User: How can a small helical binder cover exposed hydrophobic side chains while also satisfying the polar groups among them? That is the problem on this MmcQ/YjbR family DNA-binding protein from Actinomycetes, where the site spans helices, strands and loops.

Target: MTSSIDQVTTTTTTQLRELIARGFQFLHPRDARGELAAVVGVRAHDAVIDVVRLHTPDDALAMRMPADEVNVLAPSRFSWRRHGPATSVLEELLDLPDDRIA

Starting minibinder: QRRKSFLEELAEFLGEDEEVDEEELERSSEEEAREAFRSLLRAGRKNSPEFRHALKLYTYLYFRSQ

Predicted structure:
């Protein structure tokens, strides 16, 4: 019944639920061809903004940036960044301290 | 038919984004949407419907241009 991809999707969904509970807002934009481009999550804290982009089970990117960053989807500055498999990136994102400078 | 992709499964879990008005997307600029998003963020309005709308518009325009 369950394949490796199904298990990755199930784990990812559980992680998304936890991120939503922490205040992430999620969107699933489409590209110019009308195909789903990504699942994008954003959470603005007082001092930082967290952004995550999910493209495939093996291609996700998450970043923590200063709250004054101008281009949050293509930032020029960040204090933390991870690129890799979706479940690994989301696990690390969930482990980041809230609103903490250190 | 075809199995749902990773993104399709996640989108189904998340549910539909708020209605996306194609006419609004066509008449809007990414720069204007980004500035609206930024202005609301600086004002501390991050929990407002206006903030979510600006974030959606900025995000959708960004990915359509990629």
């Amino acid at each position: 019944m369950t394949s490796s991809i199904d298990q990755v999707t199930t784990t990812t969904t559980t992680q998304l639920r936890e991120l939503i509970a922490r205040g992430f807002q999620f969107l699933h934009p489409r590209d110019a061809r009308g195909e789903l481009a990504a699942v994008v999550g954003v959470r603005a804290h007082d001092a930082v903004i967290d952004v995550v982009r999910l493209h495939t089970p093996d291609d996700a990117l998450a970043m923590r940036m200063p709250a004054d960053e101008v281009n949050v989807l293509a930032p020029s500055r960040f204090s933390w960044r991870r690129h890799g498999p979706a479940t690994s990136v989301l696990e690390e994102l969930l482990d980041l301290p809230d609103d903490r400078i250190a | 038919q075809r199995r749902k992709s990773f993104l399709e499964e996640l989108a189904e879990f998340l549910g539909e984004d708020e209605e996306v008005d194609e006419e609004e997307l066509e008449r809007s600029s990414e720069e204007e949407a980004r500035e609206a998003f930024r202005s609301l963020l600086r004002a501390g309005r991050k929990n407002s419907p206006e903030f979510r709308h600006a974030l959606k518009l900025y995000t959708y325009l960004y990915f359509r241009s990629q």

Model: Burying nonpolar surface is generally favorable, but polar groups that lose their water need new partners. Every structure and outcome here comes from prediction, and none from experiment. Mutations always refer to the binder, and each trial is compared with the running best, initially the starting design.

User: What happens in the first trial, A11P+R64L?

Model: Binder Ala11, in helix 1, rests against target His28, while Arg64 only grazes target Arg30, Asp31 and Ala32. The pair is expected to hurt. Pro11 loses His28, and Leu64 remains peripheral. Proline may distort the helix here, though the two effects cannot be separated.

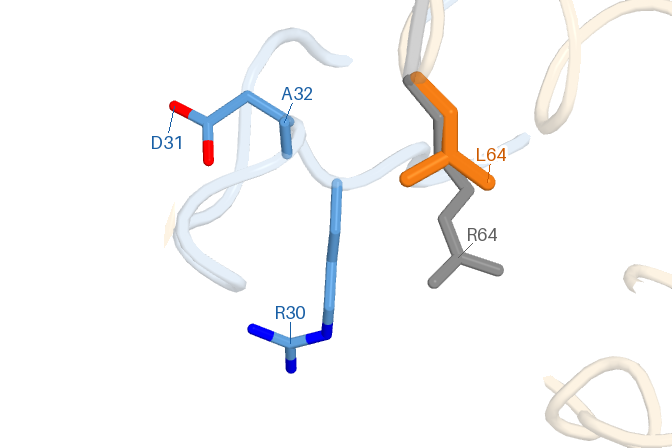
R64L beside target Arg30, Asp31 and Ala32; close-ups show the old side chain gray, the new one orange and target residues blue. In every panel, a dashed line is a polar contact in that particular model; only those that persist from model to model count as bonds in the text.

User: And A11N+Y58M?

Model: Ala11 again starts at target His28, and binder Tyr58, in helix 4, lies against target Val72 and Leu73. The modelled interface holds level. Asn11 hydrogen-bonds to His28, while Met58 makes only glancing contact, so a gain may offset a loss.

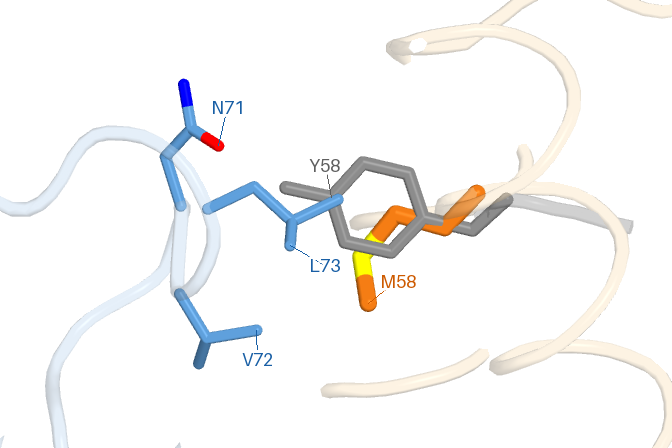
Y58M with target Asn71, Val72 and Leu73.

User: What does L7Y do?

Model: Binder Leu7, in helix 1, nestles among target Leu36, Ala38, Val39 and His55. The mutation is computed to be unfavorable. Tyr7 hydrogen-bonds to the target backbone at Leu54, His55 and Thr56 but gives up Ala38 and Val39. The ring may be too bulky for leucine's place.

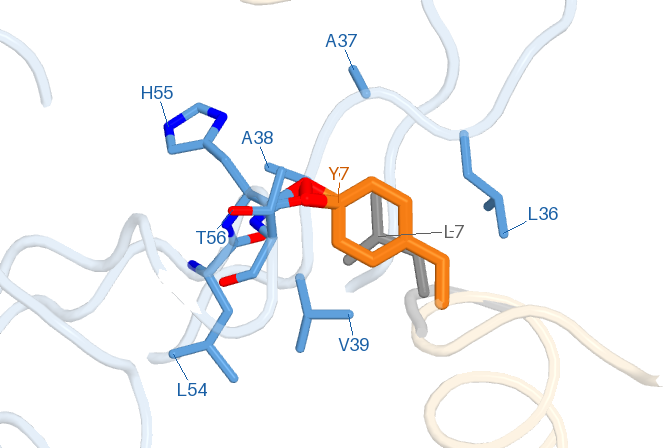
L7Y with target Leu36 through Val39 and Leu54 through Thr56.

User: How about R3P+D17R?

Model: Both are binder loop positions. Arg3 brushes target Ser3 and Asp6, while Asp17 touches target Leu27 and hydrogen-bonds to His28. The pair is expected to make little difference. Neither new residue keeps a lasting contact, suggesting that Asp17's bonds are dispensable.

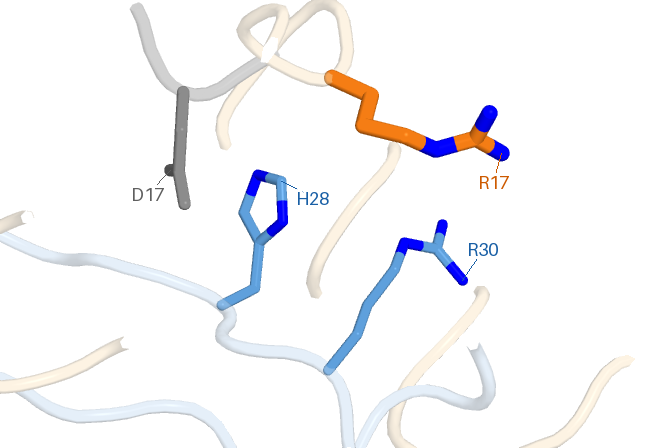
D17R near target His28 and Arg30, with the old binder overlaid on the new pose.

User: What comes of E16L+K56Q?

Model: Binder Glu16, in the loop after helix 1, hardly reaches target His28, and Lys56, in helix 4, leans on target Leu27. The modelled interface improves, and this becomes the running best. Leu16 lies against target Phe26, Leu27 and His28, with a backbone hydrogen bond to His28, while Gln56 retains Leu27. Covering this largely nonpolar strand with leucine is a plausible reason, although neither mutation is tried alone.

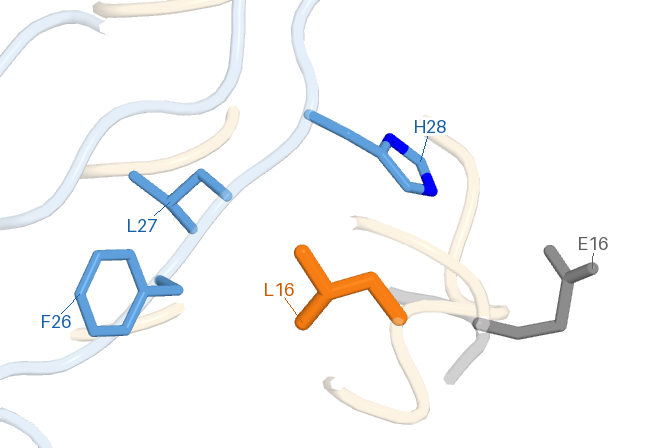
E16L with target Phe26, Leu27 and His28.

User: On that design, what about E35D+F63Y?

Model: Binder Glu35, in helix 3, has no consistent target partner. Phe63, in helix 4, sits among target Pro29, Ala37, Ala38, Val40, Arg53 and His55. Together they are computed to be neutral. Asp35 stays unengaged, while Tyr63 keeps the nonpolar contacts and hydrogen-bonds to Arg53 and His55. Those bonds may only repay the cost of taking its hydroxyl out of water.

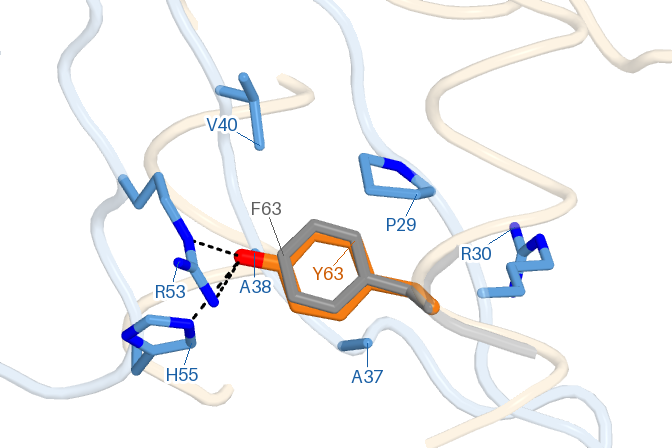
F63Y amid target Pro29, Ala37, Ala38, Val40, Arg53 and His55.

User: How does F6M+Y58V fare?

Model: Binder Phe6, in helix 1, touches target Thr12, Thr56 and Pro57. Tyr58 covers target Val72 and Leu73 and hydrogen-bonds to the latter's backbone. No real change is expected. Met6 loses Thr12 and Val58 falls out of contact, so neither ring appears essential.

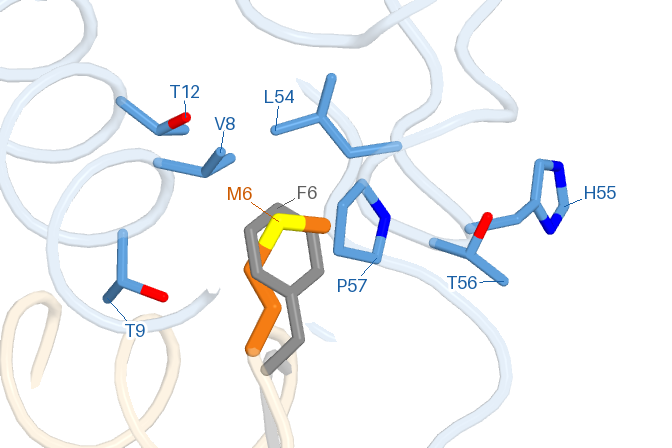
F6M near target Thr12, Thr56 and Pro57.

User: And L7M+R52Y?

Model: Leu7 now contacts target Leu36 through Val39, plus His55. Binder Arg52, in helix 4, hydrogen-bonds to target Gln25 and the Phe26 backbone. The modelled interface deteriorates. Met7 keeps leucine's partners. Tyr52 keeps a bond to Phe26 and rests on Gln25 and Leu27, but loses the Gln25 bond. That loss is the likelier cause, though the pairing leaves it uncertain.

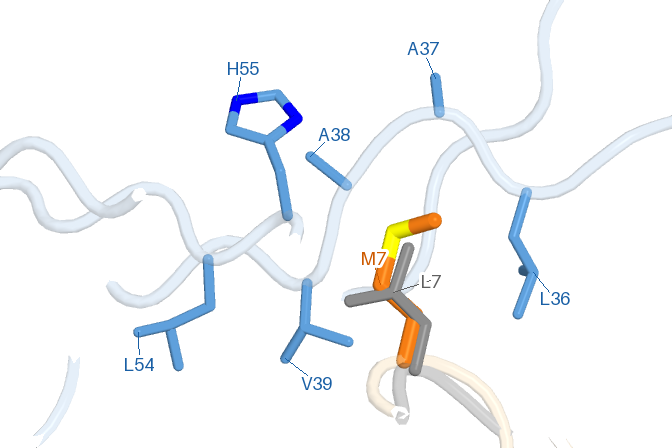
L7M with target Leu36 through Val39, Leu54 and His55.

User: What of E18D?

Model: Binder Glu18, a loop residue, hydrogen-bonds through its backbone to target His28. Shortening it is computed to be neutral. Asp18 makes the same bond, which presumably depends little on side-chain length.

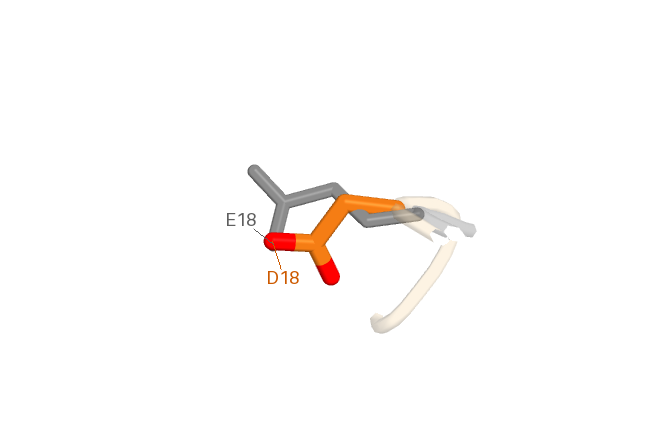
E18D, with no target residue near enough to draw.

User: What does F63Y do alone?

Model: Phe63 starts in its pocket around target Pro29 and Val40, bordered by Arg53 and His55. The modelled interface is essentially unchanged. Tyr63 again hydrogen-bonds to those polar neighbors, so the pocket seems to accept either ring.

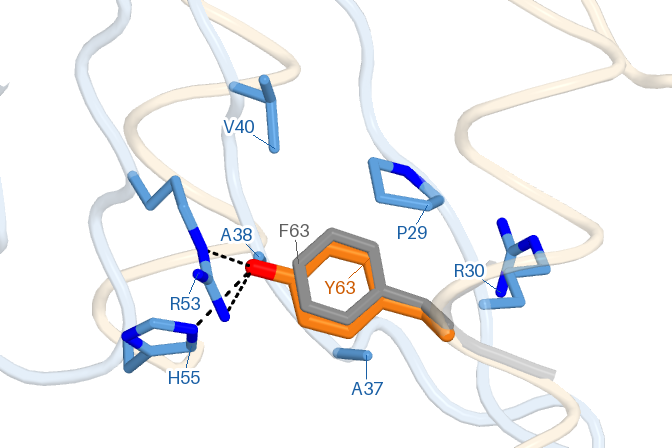
F63Y with target Pro29, Val40, Arg53, His55 and their neighbors.

User: How about R52F?

Model: This replaces the binder arginine that bonds to target Gln25 and the Phe26 backbone. It is expected to hurt badly. Phe52 rests on Gln25 and Leu27 but cannot supply either bond, and binder Glu19 loses its salt bridge to target Arg30. This strand probably needs a hydrogen-bond donor, which would fit the milder setback with tyrosine.

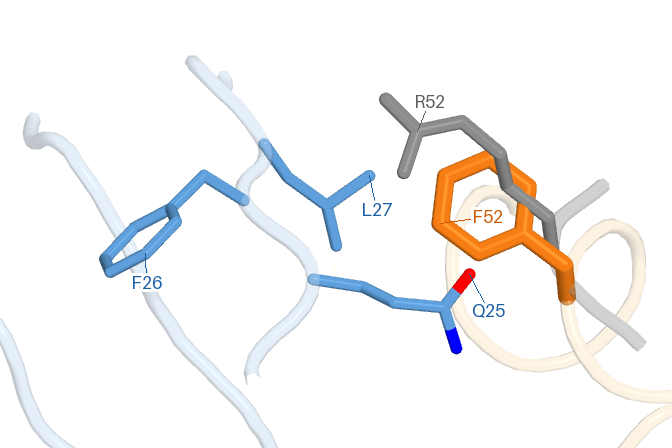
R52F beside target Gln25, Phe26 and Leu27.

User: What follows from L7E+F63Y?

Model: Leu7 starts against target Leu36 through Val39 and His55, and Phe63 in its pocket by target Pro29 and Val40. The combination is computed to be unfavorable. Glu7 loses Ala37 and Val39, and Tyr63 shows no hydrogen bonds this time. Since F63Y alone is neutral, the likely problem is glutamate's charge in mostly nonpolar surroundings.

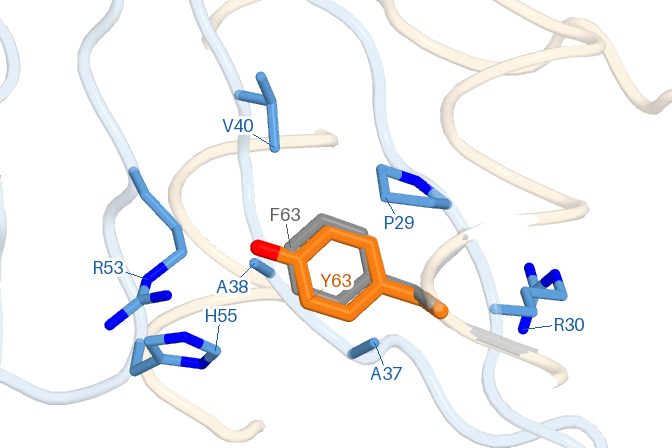
F63Y surrounded by target Pro29, Ala37, Ala38, Val40, Arg53 and His55.

User: And F37K?

Model: Binder Phe37, in helix 3, presses against target Val72. The modelled interface deteriorates sharply. Lys37 loses Val72 and only skims target Val70, while binder Glu18 and Glu19 lose their bonds to target His28 and Arg30. Lysine is a poor cover for valine, and the more distant losses suggest that the ring may also brace the binder.

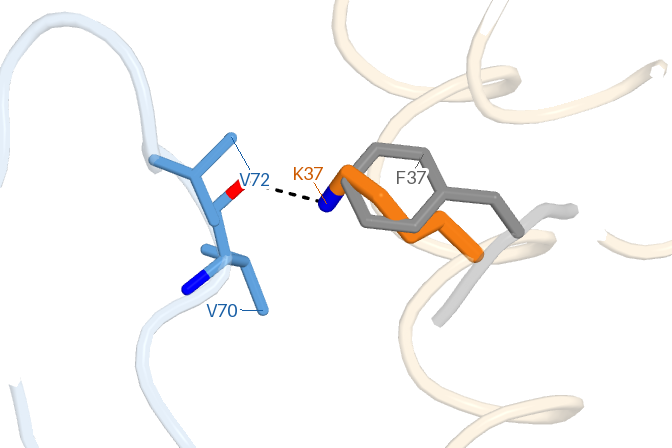
F37K with target Val70 and Val72.

User: What about E35D by itself?

Model: Binder Glu35 makes no lasting contact with the target. The mutation is expected to neither help nor hurt. Asp35 is equally detached and keeps the same charge, which probably explains the indifference.

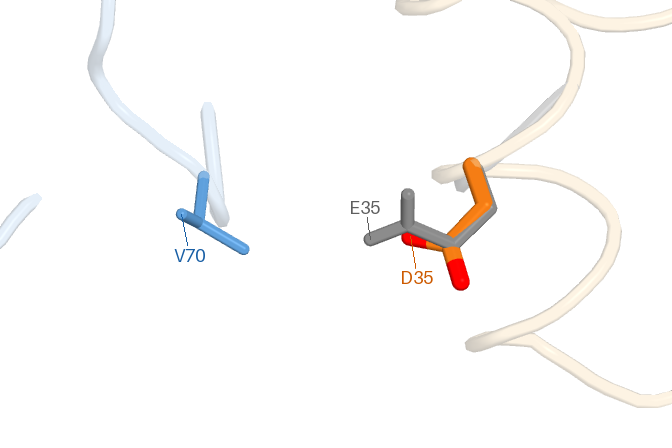
E35D near target Val70.

User: How does R52H+T59W turn out?

Model: Arg52 bonds to target Gln25 and Phe26, and binder Thr59, in helix 4, fits among target Leu27, Pro29, Val40 and Leu73. This pair is computed to be strongly unfavorable. His52 loses both bonds, perhaps because it is too short. Trp59 reaches target Gly41 and Val42 but leaves Pro29. It may crowd the site, though losing arginine could be explanation enough.

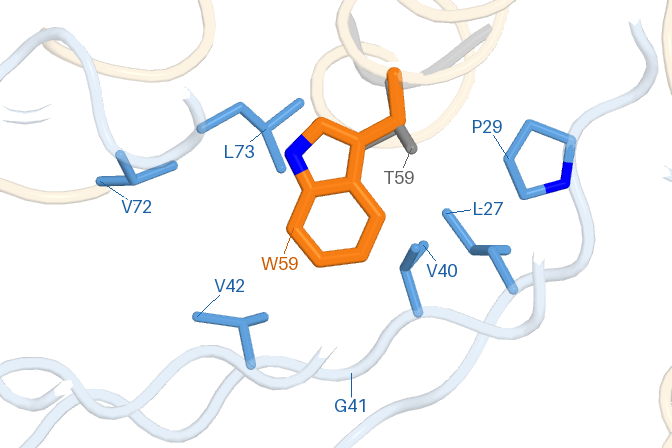
T59W among target Leu27, Pro29, Val40, Gly41, Val42 and Leu73.

User: What does R34Q change?

Model: Binder Arg34, in helix 3, touches target Val70 and hydrogen-bonds to Asn71. The modelled interface stays about the same. Gln34 keeps the Asn71 bond and adds another to the Val70 backbone, so the positive charge seems unnecessary.

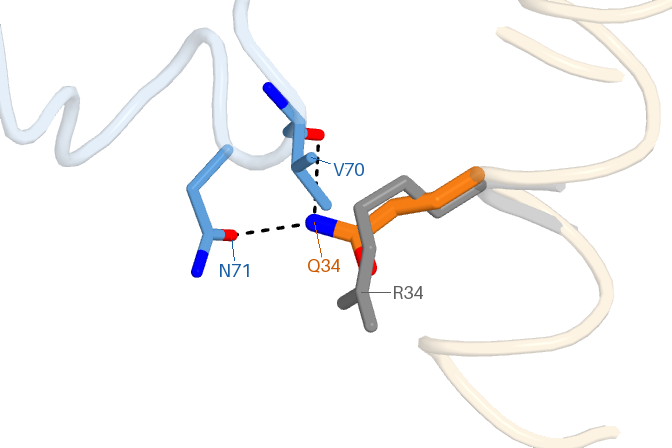
R34Q with target Val70 and Asn71.

User: And L7P?

Model: Leu7, near the start of helix 1, lies against target Leu36 through Val39 and His55. The mutation is expected to help, and it joins the running best. Pro7 touches only Ala38 and His55, while binder Phe6 gains target Ala86 and binder Glu9 hydrogen-bonds to target Thr9. The contacts alone do not explain the gain. Proline often suits a helix's first turn, so it may steady this end while staying compact and nonpolar.

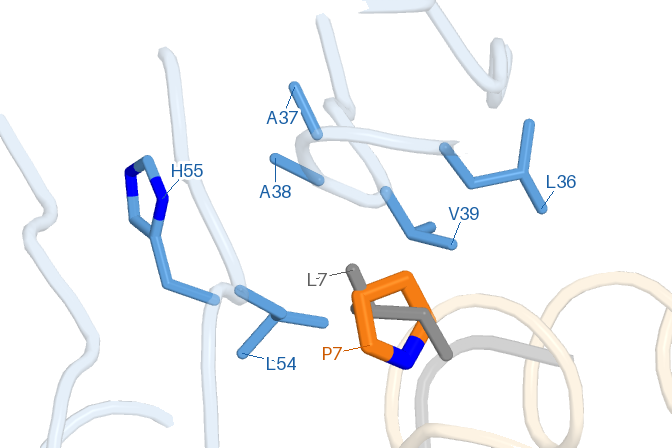
L7P with target Leu36 through Val39, Leu54 and His55.

User: Which design is best overall?

Model: The one carrying L7P+E16L+K56Q. Its modelled interface is far better than the starting one and is predicted with confidence.

Final sequence: QRRKSFPEELAEFLGLDEEVDEEELERSSEEEAREAFRSLLRAGRKNSPEFRHALQLYTYLYFRSQ

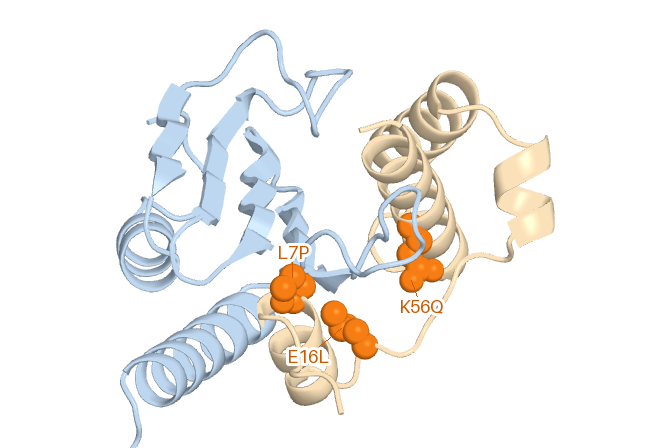
The final complex, with the target pale blue, the binder pale orange and side chains that differ from the start as orange spheres.

User: So what does this target want from a binder?

Model: The predictions most clearly favor binder Arg52, donating hydrogen bonds to target Gln25 and Phe26, and the hydrophobic ring of binder Phe37 against target Val72. They also favor compact proline at binder position 7, beside target Ala38 and His55. Leucine at 16, covering target Phe26 through His28, is favored together with glutamine at 56.

Binder position 63 takes phenylalanine or tyrosine in the pocket by target Pro29 and Val40, and position 34 takes arginine or glutamine to bond with target Asn71. Binder Leu10 and Leu14 cover target Leu16, but their importance is untested. Binder positions 6, 17, 18, 35 and 58 tolerate the substitutions tried.

The predictions argue against aromatic replacements at 52, lysine at 37, and tyrosine or glutamate at 7. Proline at 11 and tryptophan at 59 are suspect, though each appears only in a pair. Extra hydrogen bonds alone do not reliably improve the modelled interface, so the advice is to preserve those of Arg52 and match nonpolar patches with nonpolar side chains that fit.